How does a small protein hold a surface that is partly oily and partly polar? This site, on a DUF4426 domain-containing protein from Pseudomonadota, spreads aromatic and aliphatic side chains across helices and strands, with charged and hydrogen-bonding groups among them. A binder has to cover the former without stranding the latter away from water.

Target sequence: MHNAINACIKTFFILAISLGSVNTFAENSQEFGDYVIHYNAFRSDTISTEVAKQYGLTRANNRVLINIAVLKKVLNTTGKPTSSVITGHASNLTGQLKQLEFKEIKEGTAIYYLADTKISDGEFLKFNIKIIPEGETRAARLKFDKRFFTY

Starting design, an 80-residue minibinder with four helices: HESEEEREERERRQERQLMRLFLEFMISFGLEEADIQAFRAVLDQGPGTEEELDRMMDEIMEKNPPFAALFAGAMIDMMQ

Co-folded model of the target and the binder:
């Protein structure tokens, strides 16, 4: 089963590059003192049914997942995964607020956070997320925006 | 009109681009340092390592199912 998923990913990626559809990959990260915060947002219908069920996520083309990982800068490493308290919301252009509930995933050394929210086709969302790394009293403010399509 | 050889070279180059992106996601998600450095080392050896990188990618995705699902989602989103 894993080999089939890997092959599908390769096929989709290669096809996208061949059609000229892949946007320039931009690093989705923000520095906060001794930390780097990595983030991404994409439609939820792309994750496996098993993972969705295990973590209480809904797979749908009208829902997006937001993932966040917080790495503490450690010299001569790629960063140390760090637990954090994460809260926030998304808002659309009409001012509707969509509260985000982040769930922590720990796997091996990795620590990252997932939330999901509903979207309408073509919806432009502005994210406003507060992140307090474990052991800190100050919060990072993560703000980004993205337009989503359901098809 | 692309020849068969030119197509194969293009596909190899595209596969290596995917492997570089996979490495960036491994780092961003804070996967095990040993796995990150091993994958980077093989990628840095240059062309001709694609079969080994593919096997390593499979192993990493088996070890990290939520990461694998999120990577797949991010790739599909990039095609939007």

All structures and binding changes here are computed predictions, not laboratory observations. Each candidate is built from, and compared with, the incumbent, meaning the best design so far.

What verdict would you give Gln17Arg for binding the target?

Prediction: Neutral; modelled binding is flat. In the binder's first helix, Gln17 only grazes target Phe13 and Ile17, whereas the longer arginine rests against Ile17. Its neighbours gain contacts, but binder Met57 and Asp58 lose target Asn6, so gains and losses may cancel. The starting design stays.

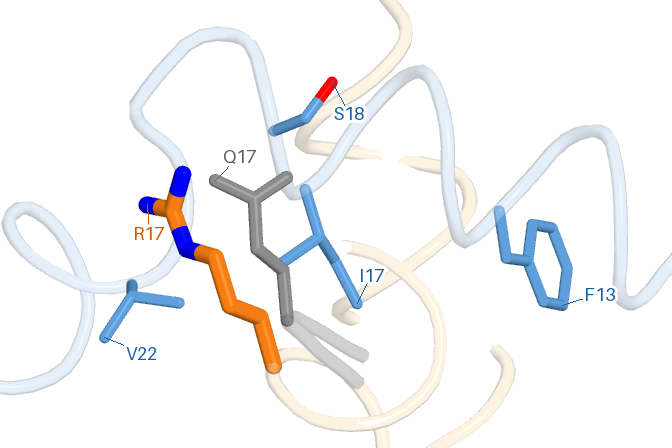
Gln17Arg beside target Phe13 and Ile17, with the old side chain in gray, the new one in orange and target residues in blue. The close-ups each come from a single predicted structure, whose polar contacts are dashed; a bond that most other predictions lack is treated as absent in the text.

Might the variant with Asp58Pro and Leu70Lys bind the target more poorly?

Prediction: Yes, far poorer binding is expected. Binder Asp58 hydrogen-bonds to target Asn6, while Leu70 lies against target Phe42, Tyr112 and Leu114. The candidate has no reliable bound structure. Proline may distort the third helix, and lysine may bury a charge from the fourth, but their effects cannot be separated.

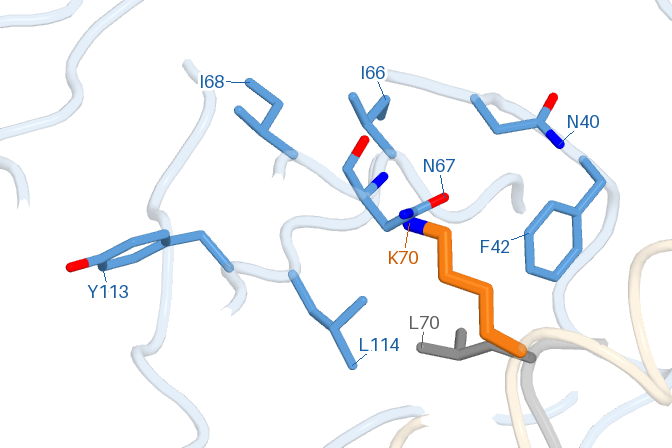
Leu70Lys laid onto the incumbent's pose, near target Phe42, Asn67 and Leu114.

Would Ile76Val make a stronger or a weaker candidate for binding the target?

Prediction: Neither; it seems equivalent. Valine keeps this fourth-helix position against target Phe12 and Thr46, suggesting that isoleucine's extra carbon is dispensable. The incumbent is unchanged.

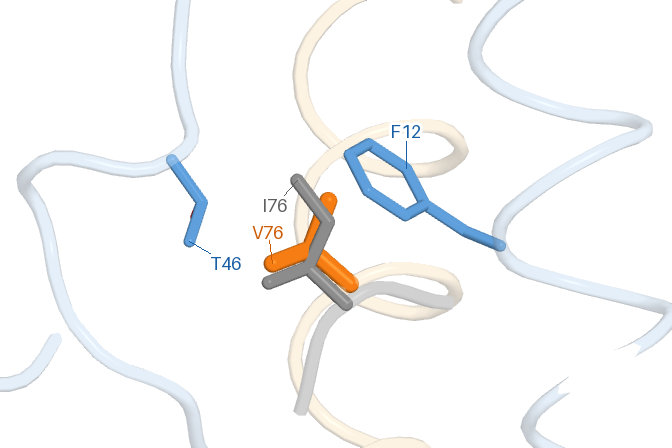
Ile76Val with target Phe12 and Thr46.

Would you expect Met57His to destabilise the binder–target complex?

Prediction: No, complex stability likely stays the same. In the third helix, methionine touches target Asn6, while histidine meets target Lys10. Binder Asp58 also leaves Asn6 for a salt bridge with that lysine, as binder Glu15 loses its own. The exchange appears even and is not kept.

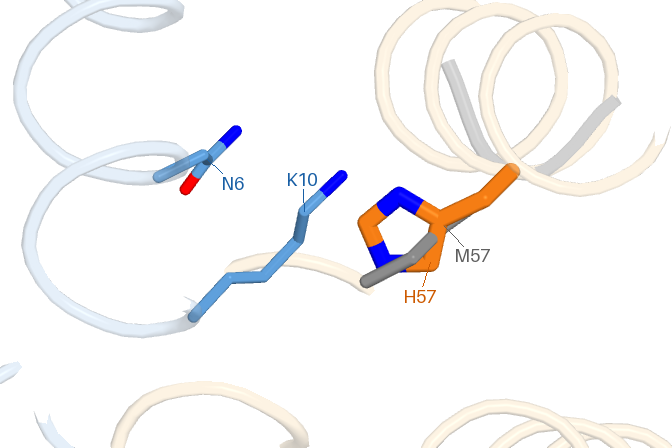
Met57His with target Asn6 and Lys10.

Claim: the variant with Ser28Phe and Glu32Tyr is a better binder than the incumbent. Agree or disagree?

Prediction: Disagree; it is expected to bind worse. Binder Ser28, in the first helix, hydrogen-bonds to target His38, and Glu32, in the following loop, makes a backbone hydrogen bond to target Thr109. The aromatic pair may disturb this polar arrangement, but the modelled complex is too uncertain to implicate either substitution.

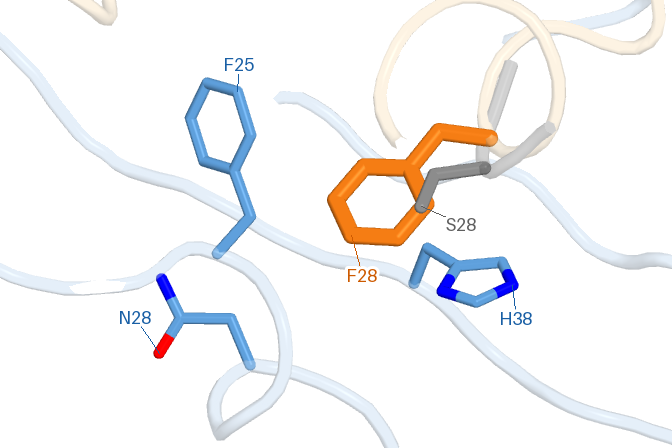
Ser28Phe near target Phe25, Asn28 and His38.

Would Gln14Phe with Asp58Pro strengthen how the binder grips the target?

Prediction: No, the modelled grip weakens. From the first helix, binder Gln14 touches target Ile14 and Ile17 and hydrogen-bonds to Ser18. Phenylalanine cannot make that bond, nor can proline replace aspartate's bond to target Asn6. No dependable pose emerges. Both proline candidates fare badly, which fits a disturbed helix without isolating the cause.

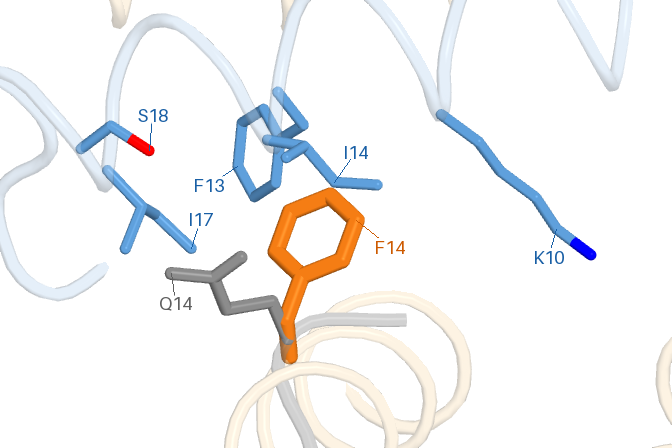
Gln14Phe among target Phe13, Ile14, Ile17 and Ser18.

What verdict would you give Glu62Ser?

Prediction: Neutral; computed binding holds level. Binder Glu62, in the third helix, leans on target His2, while the shorter serine finds no lasting partner. Binder Pro66 and Phe67 also lose contacts with target Tyr112, apparently at little cost. The incumbent stays.

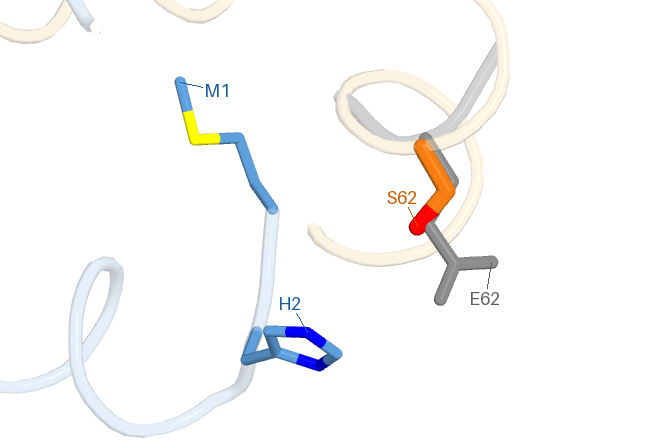
Glu62Ser beside target Met1 and His2.

Might the Asp54Ala variant be expected to bind more poorly?

Prediction: No; binding should be similar. Alanine removes a third-helix salt bridge to target Lys10 and only brushes that residue and Asn6. The bridge seems to add little, perhaps because water competes for both charges. The substitution is not retained.

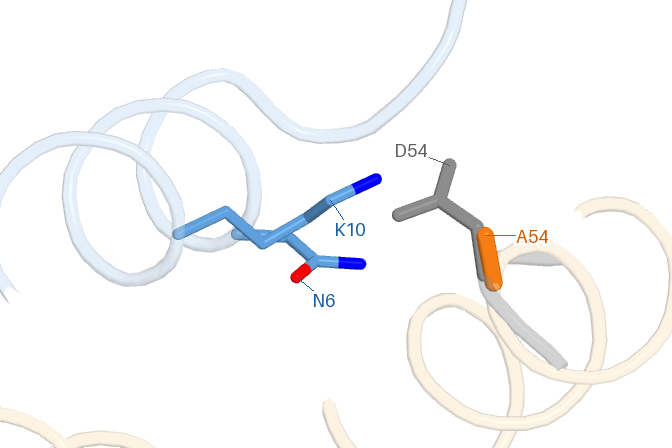
Asp54Ala with target Asn6 and Lys10.

Would Phe29Ile with Met75Leu make a stronger or a weaker candidate?

Prediction: Far stronger, it seems. In the first helix, binder Phe29 contacts target Asn67 and Tyr112, and isoleucine keeps only Tyr112. In the fourth, Met75 contacts target Ile9 and Phe13, and leucine keeps only Phe13. Meanwhile, binder Glu24 gains contact with target Thr24 and a hydrogen bond to the backbone of target Phe25, and binder Phe67 gains a backbone hydrogen bond to target Glu107. Compact, branched side chains may let the helices seat better, though neither substitution can be credited alone. This candidate becomes the incumbent.

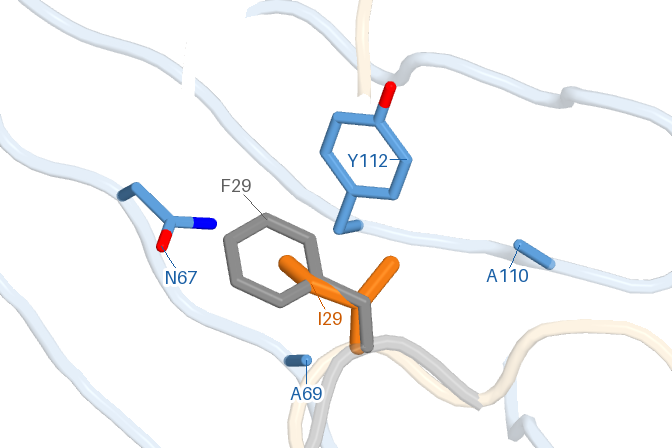
Phe29Ile among target Asn67, Ala69, Ala110 and Tyr112.

Would you expect Ala69Lys with Gly73Gln to destabilise the complex?

Prediction: Yes, it is likely destabilised severely. On the fourth helix, binder Ala69 nestles against target Ile47 and Val51, and Gly73 skims target Phe42 and Thr46. Long polar side chains could crowd this close approach or bury a charge, but the candidate cannot be placed reliably enough to tell.

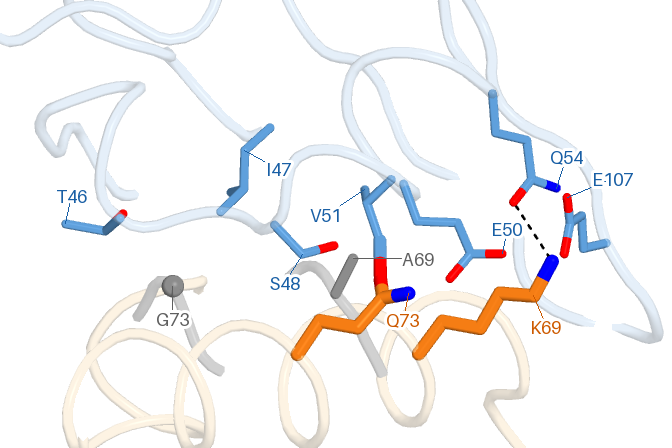
Ala69Lys and Gly73Gln near target Thr46, Ile47 and Val51.

Claim: the Ser28Tyr variant binds better than the incumbent. Agree or disagree?

Prediction: Disagree; it is computed to be about equal. Tyrosine keeps serine's contact with target His38 and reaches target Phe25 and Ala26, yet the wider contact earns it no place in the incumbent. An aromatic ring fits in this background, so bulk at binder position 28 is an incomplete explanation for the Ser28Phe and Glu32Tyr result.

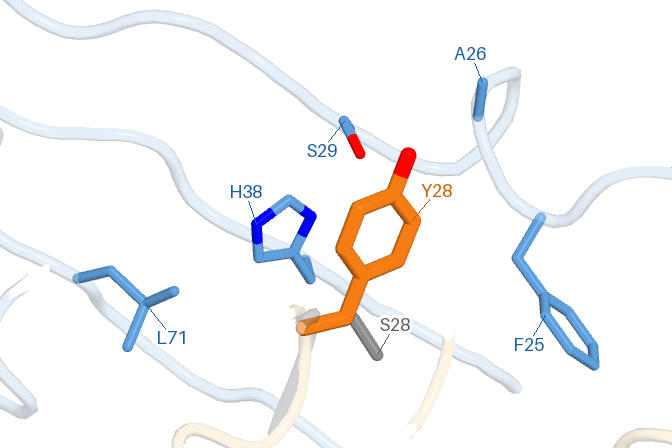
Ser28Tyr with target Phe25, Ala26 and His38.

Would Gln17Gly with Leu75Ser strengthen the binder's grip?

Prediction: No, the predicted grip is far weaker. Both original side chains rest on target Phe13 in the incumbent. Glycine has no side chain and favors helices poorly, while serine is small and polar, so the pair plausibly leaves that ring uncovered. There is no trustworthy pose to confirm this.

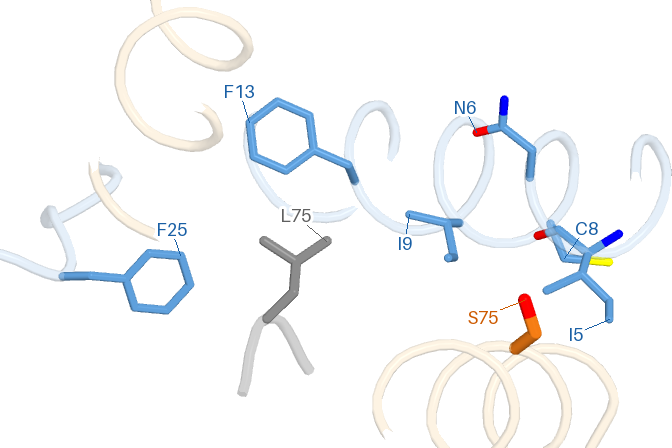
Leu75Ser laid onto the incumbent's pose, near target Ile9, Phe13 and Phe25.

What verdict would you give Pro66Leu for binding the target?

Prediction: Favorable; modelled binding goes up. Near the start of the fourth helix, proline touches target Tyr55 and Glu107. Leucine reaches target Tyr55, Ile105, Tyr112 and Leu114 and makes a backbone hydrogen bond to Glu107. It probably fills this nonpolar patch more fully, and it restores the backbone NH that proline lacks. Pro66Leu joins Phe29Ile and Met75Leu in the incumbent.

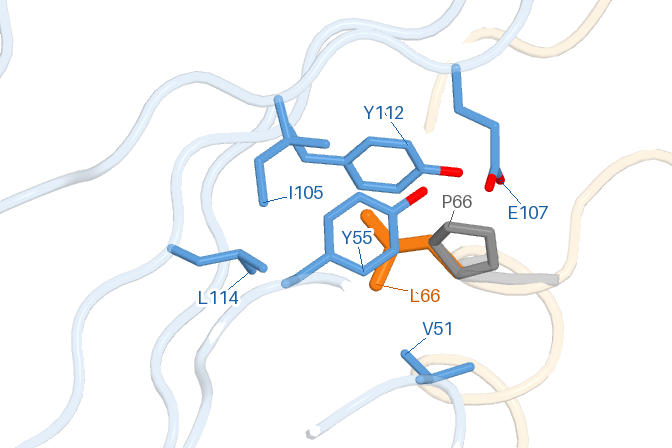
Pro66Leu among target Tyr55, Ile105, Glu107, Tyr112 and Leu114.

Might the Asp77Ala variant bind more poorly?

Prediction: Yes, poorer binding is expected. Binder Asp77, on the fourth helix, lies against target Phe42 and forms a salt bridge with target Lys146. Alanine scarcely reaches either, so the loss of charge pairing and packing probably explains the decline. Aspartate stays.

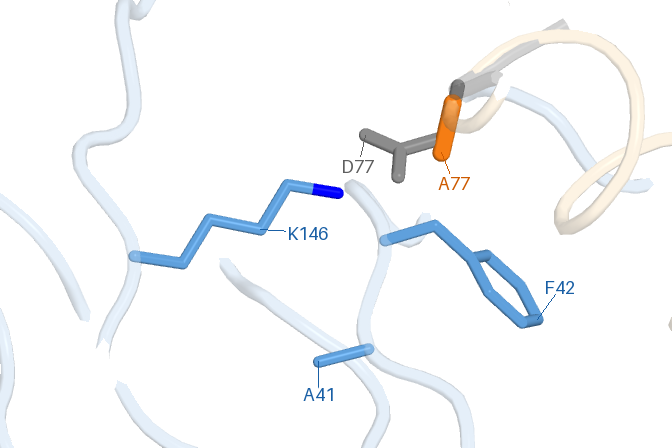
Asp77Ala with target Ala41, Phe42 and Lys146.

Would Gly30Ile with Met79Ile make a stronger or a weaker candidate?

Prediction: Far weaker, it seems. In the binder's loop, Ile30 keeps glycine's backbone hydrogen bond to target Thr109 and adds contacts including target Leu71, Thr78 and Pro81. In the fourth helix, Ile79 keeps target Phe12, Phe13 and Ala16 but loses Ile17. These contacts, even with some losses elsewhere, do not readily explain so large a fall. The loop may need glycine's flexibility, or isoleucine may suit the helix poorly.

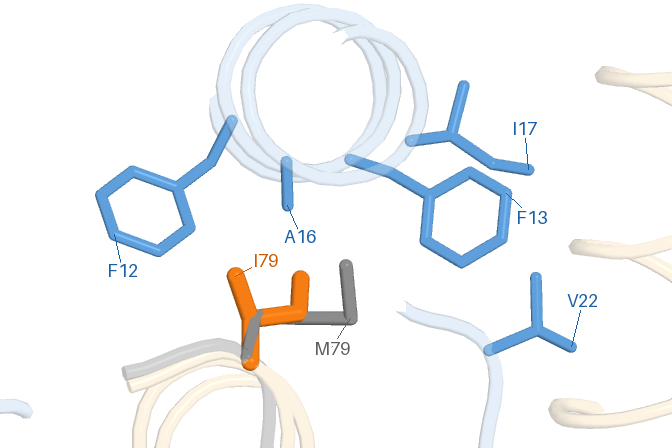
Met79Ile near target Phe12, Phe13, Ala16 and Ile17.

Would you expect Ile29Val with Ala69Leu to destabilise the complex?

Prediction: No, its stability likely stays the same. Valine still meets target Tyr112, and leucine keeps alanine's partners, target Ile47 and Val51. Binder position 69 thus appears to accept a larger nonpolar group, pointing to charge or to position 73 in the Ala69Lys and Gly73Gln result. The incumbent holds.

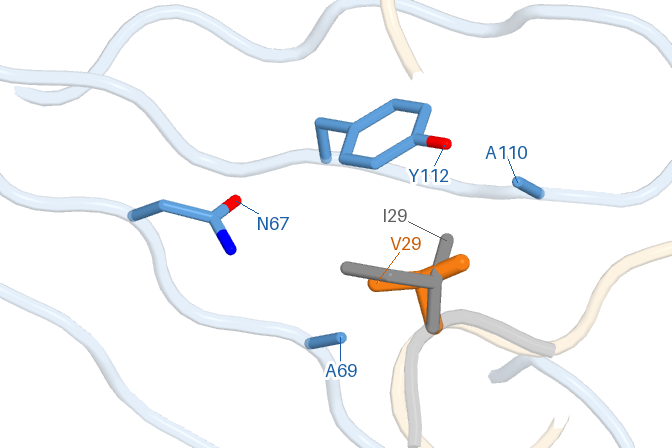
Ile29Val among target Asn67, Ala69, Ala110 and Tyr112.

Claim: the variant with Asn64His and Met79Leu binds better than the incumbent. Agree or disagree?

Prediction: Disagree; expected binding is about equal. In the loop before the fourth helix, histidine, like asparagine, only grazes target Glu107. Leucine keeps methionine's contacts with target Phe12, Phe13 and Ala16 and trades Ile17 for Val22, apparently providing similar nonpolar cover. Neither substitution is kept.

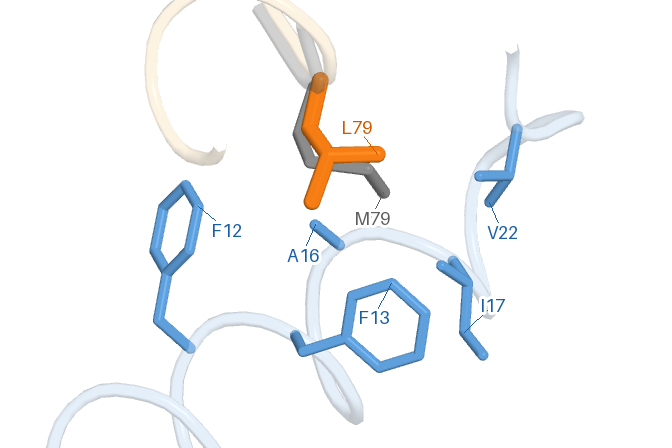
Met79Leu near target Phe12, Phe13, Ala16, Ile17 and Val22.

Would Asp58Glu with Asp77Glu strengthen the binder's grip?

Prediction: No, modelled binding stays roughly where it was. Binder Glu58 loses target Asn3 but keeps the hydrogen bond to Asn6, while Glu77 preserves the contact with target Phe42 and the salt bridge to Lys146. The longer acids seem to do much the same work, and the incumbent stays.

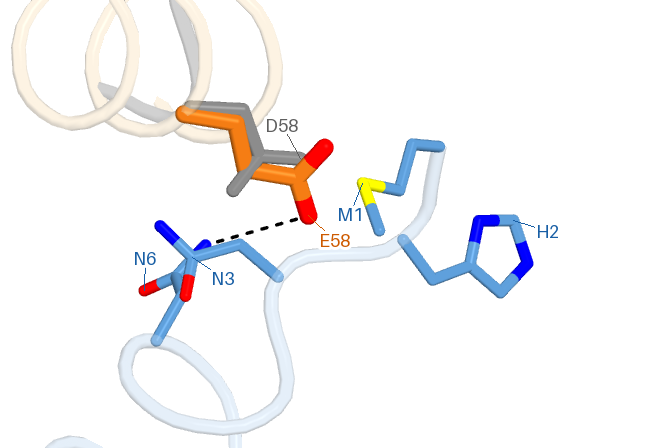
Asp58Glu beside target His2, Asn3 and Asn6.

What verdict would you give Phe67Met with Gly73Ser?

Prediction: Unfavorable; computed binding goes down. On the fourth helix, serine turns glycine's faint contacts into packing against target Phe42 and Thr46 and hydrogen bonds with Thr46 and Ile47. Binder Met67 keeps the backbone hydrogen bond to target Glu107 but loses that to Tyr112, and binder Leu66 loses target Leu114. The helix may sit less well despite its new bonds, and either substitution could be responsible.

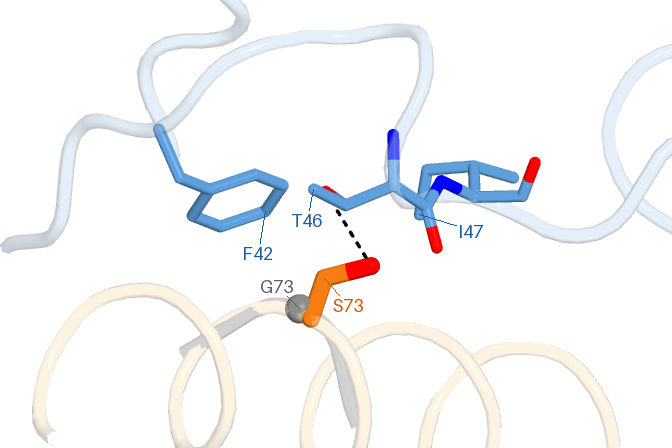
Gly73Ser with target Phe42, Thr46 and Ile47.

The best design overall carries Phe29Ile, Pro66Leu and Met75Leu. It is predicted to bind far better than the start, and its interface is modelled with confidence.

Final sequence: HESEEEREERERRQERQLMRLFLEFMISIGLEEADIQAFRAVLDQGPGTEEELDRMMDEIMEKNPLFAALFAGALIDMMQ

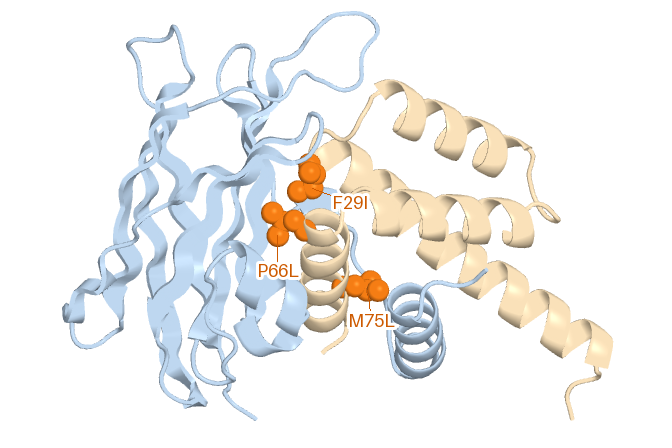
The final complex, with the target in pale blue, the binder in pale orange and the side chains that differ from the start as orange spheres.

What, then, does this target want? The predictions favor a largely nonpolar fourth helix on the binder: Leu66 against target Tyr55 and Ile105, Leu70 against target Tyr112 and Leu114, and Leu75 against target Phe13. From the first helix, they favor a branched aliphatic residue at position 29 facing target Tyr112, a benefit seen only together with Leu75. They also favor an acid at binder position 77 for target Lys146. Valine at binder position 76 is tolerated, as are leucines at 69 and 79 in the pairs tried, while the changes tried singly at 17, 28, 54, 57 and 62 make little difference.

The predictions argue against trimming binder position 77 to alanine. More tentatively, because the evidence comes from pairs, they disfavor proline at binder position 58, lysine at 69 or 70, serine at 75, and replacing Gly30, Phe67 or Gly73. They favor nonpolar side chains shaped to the target's nonpolar patches over simply adding contacts.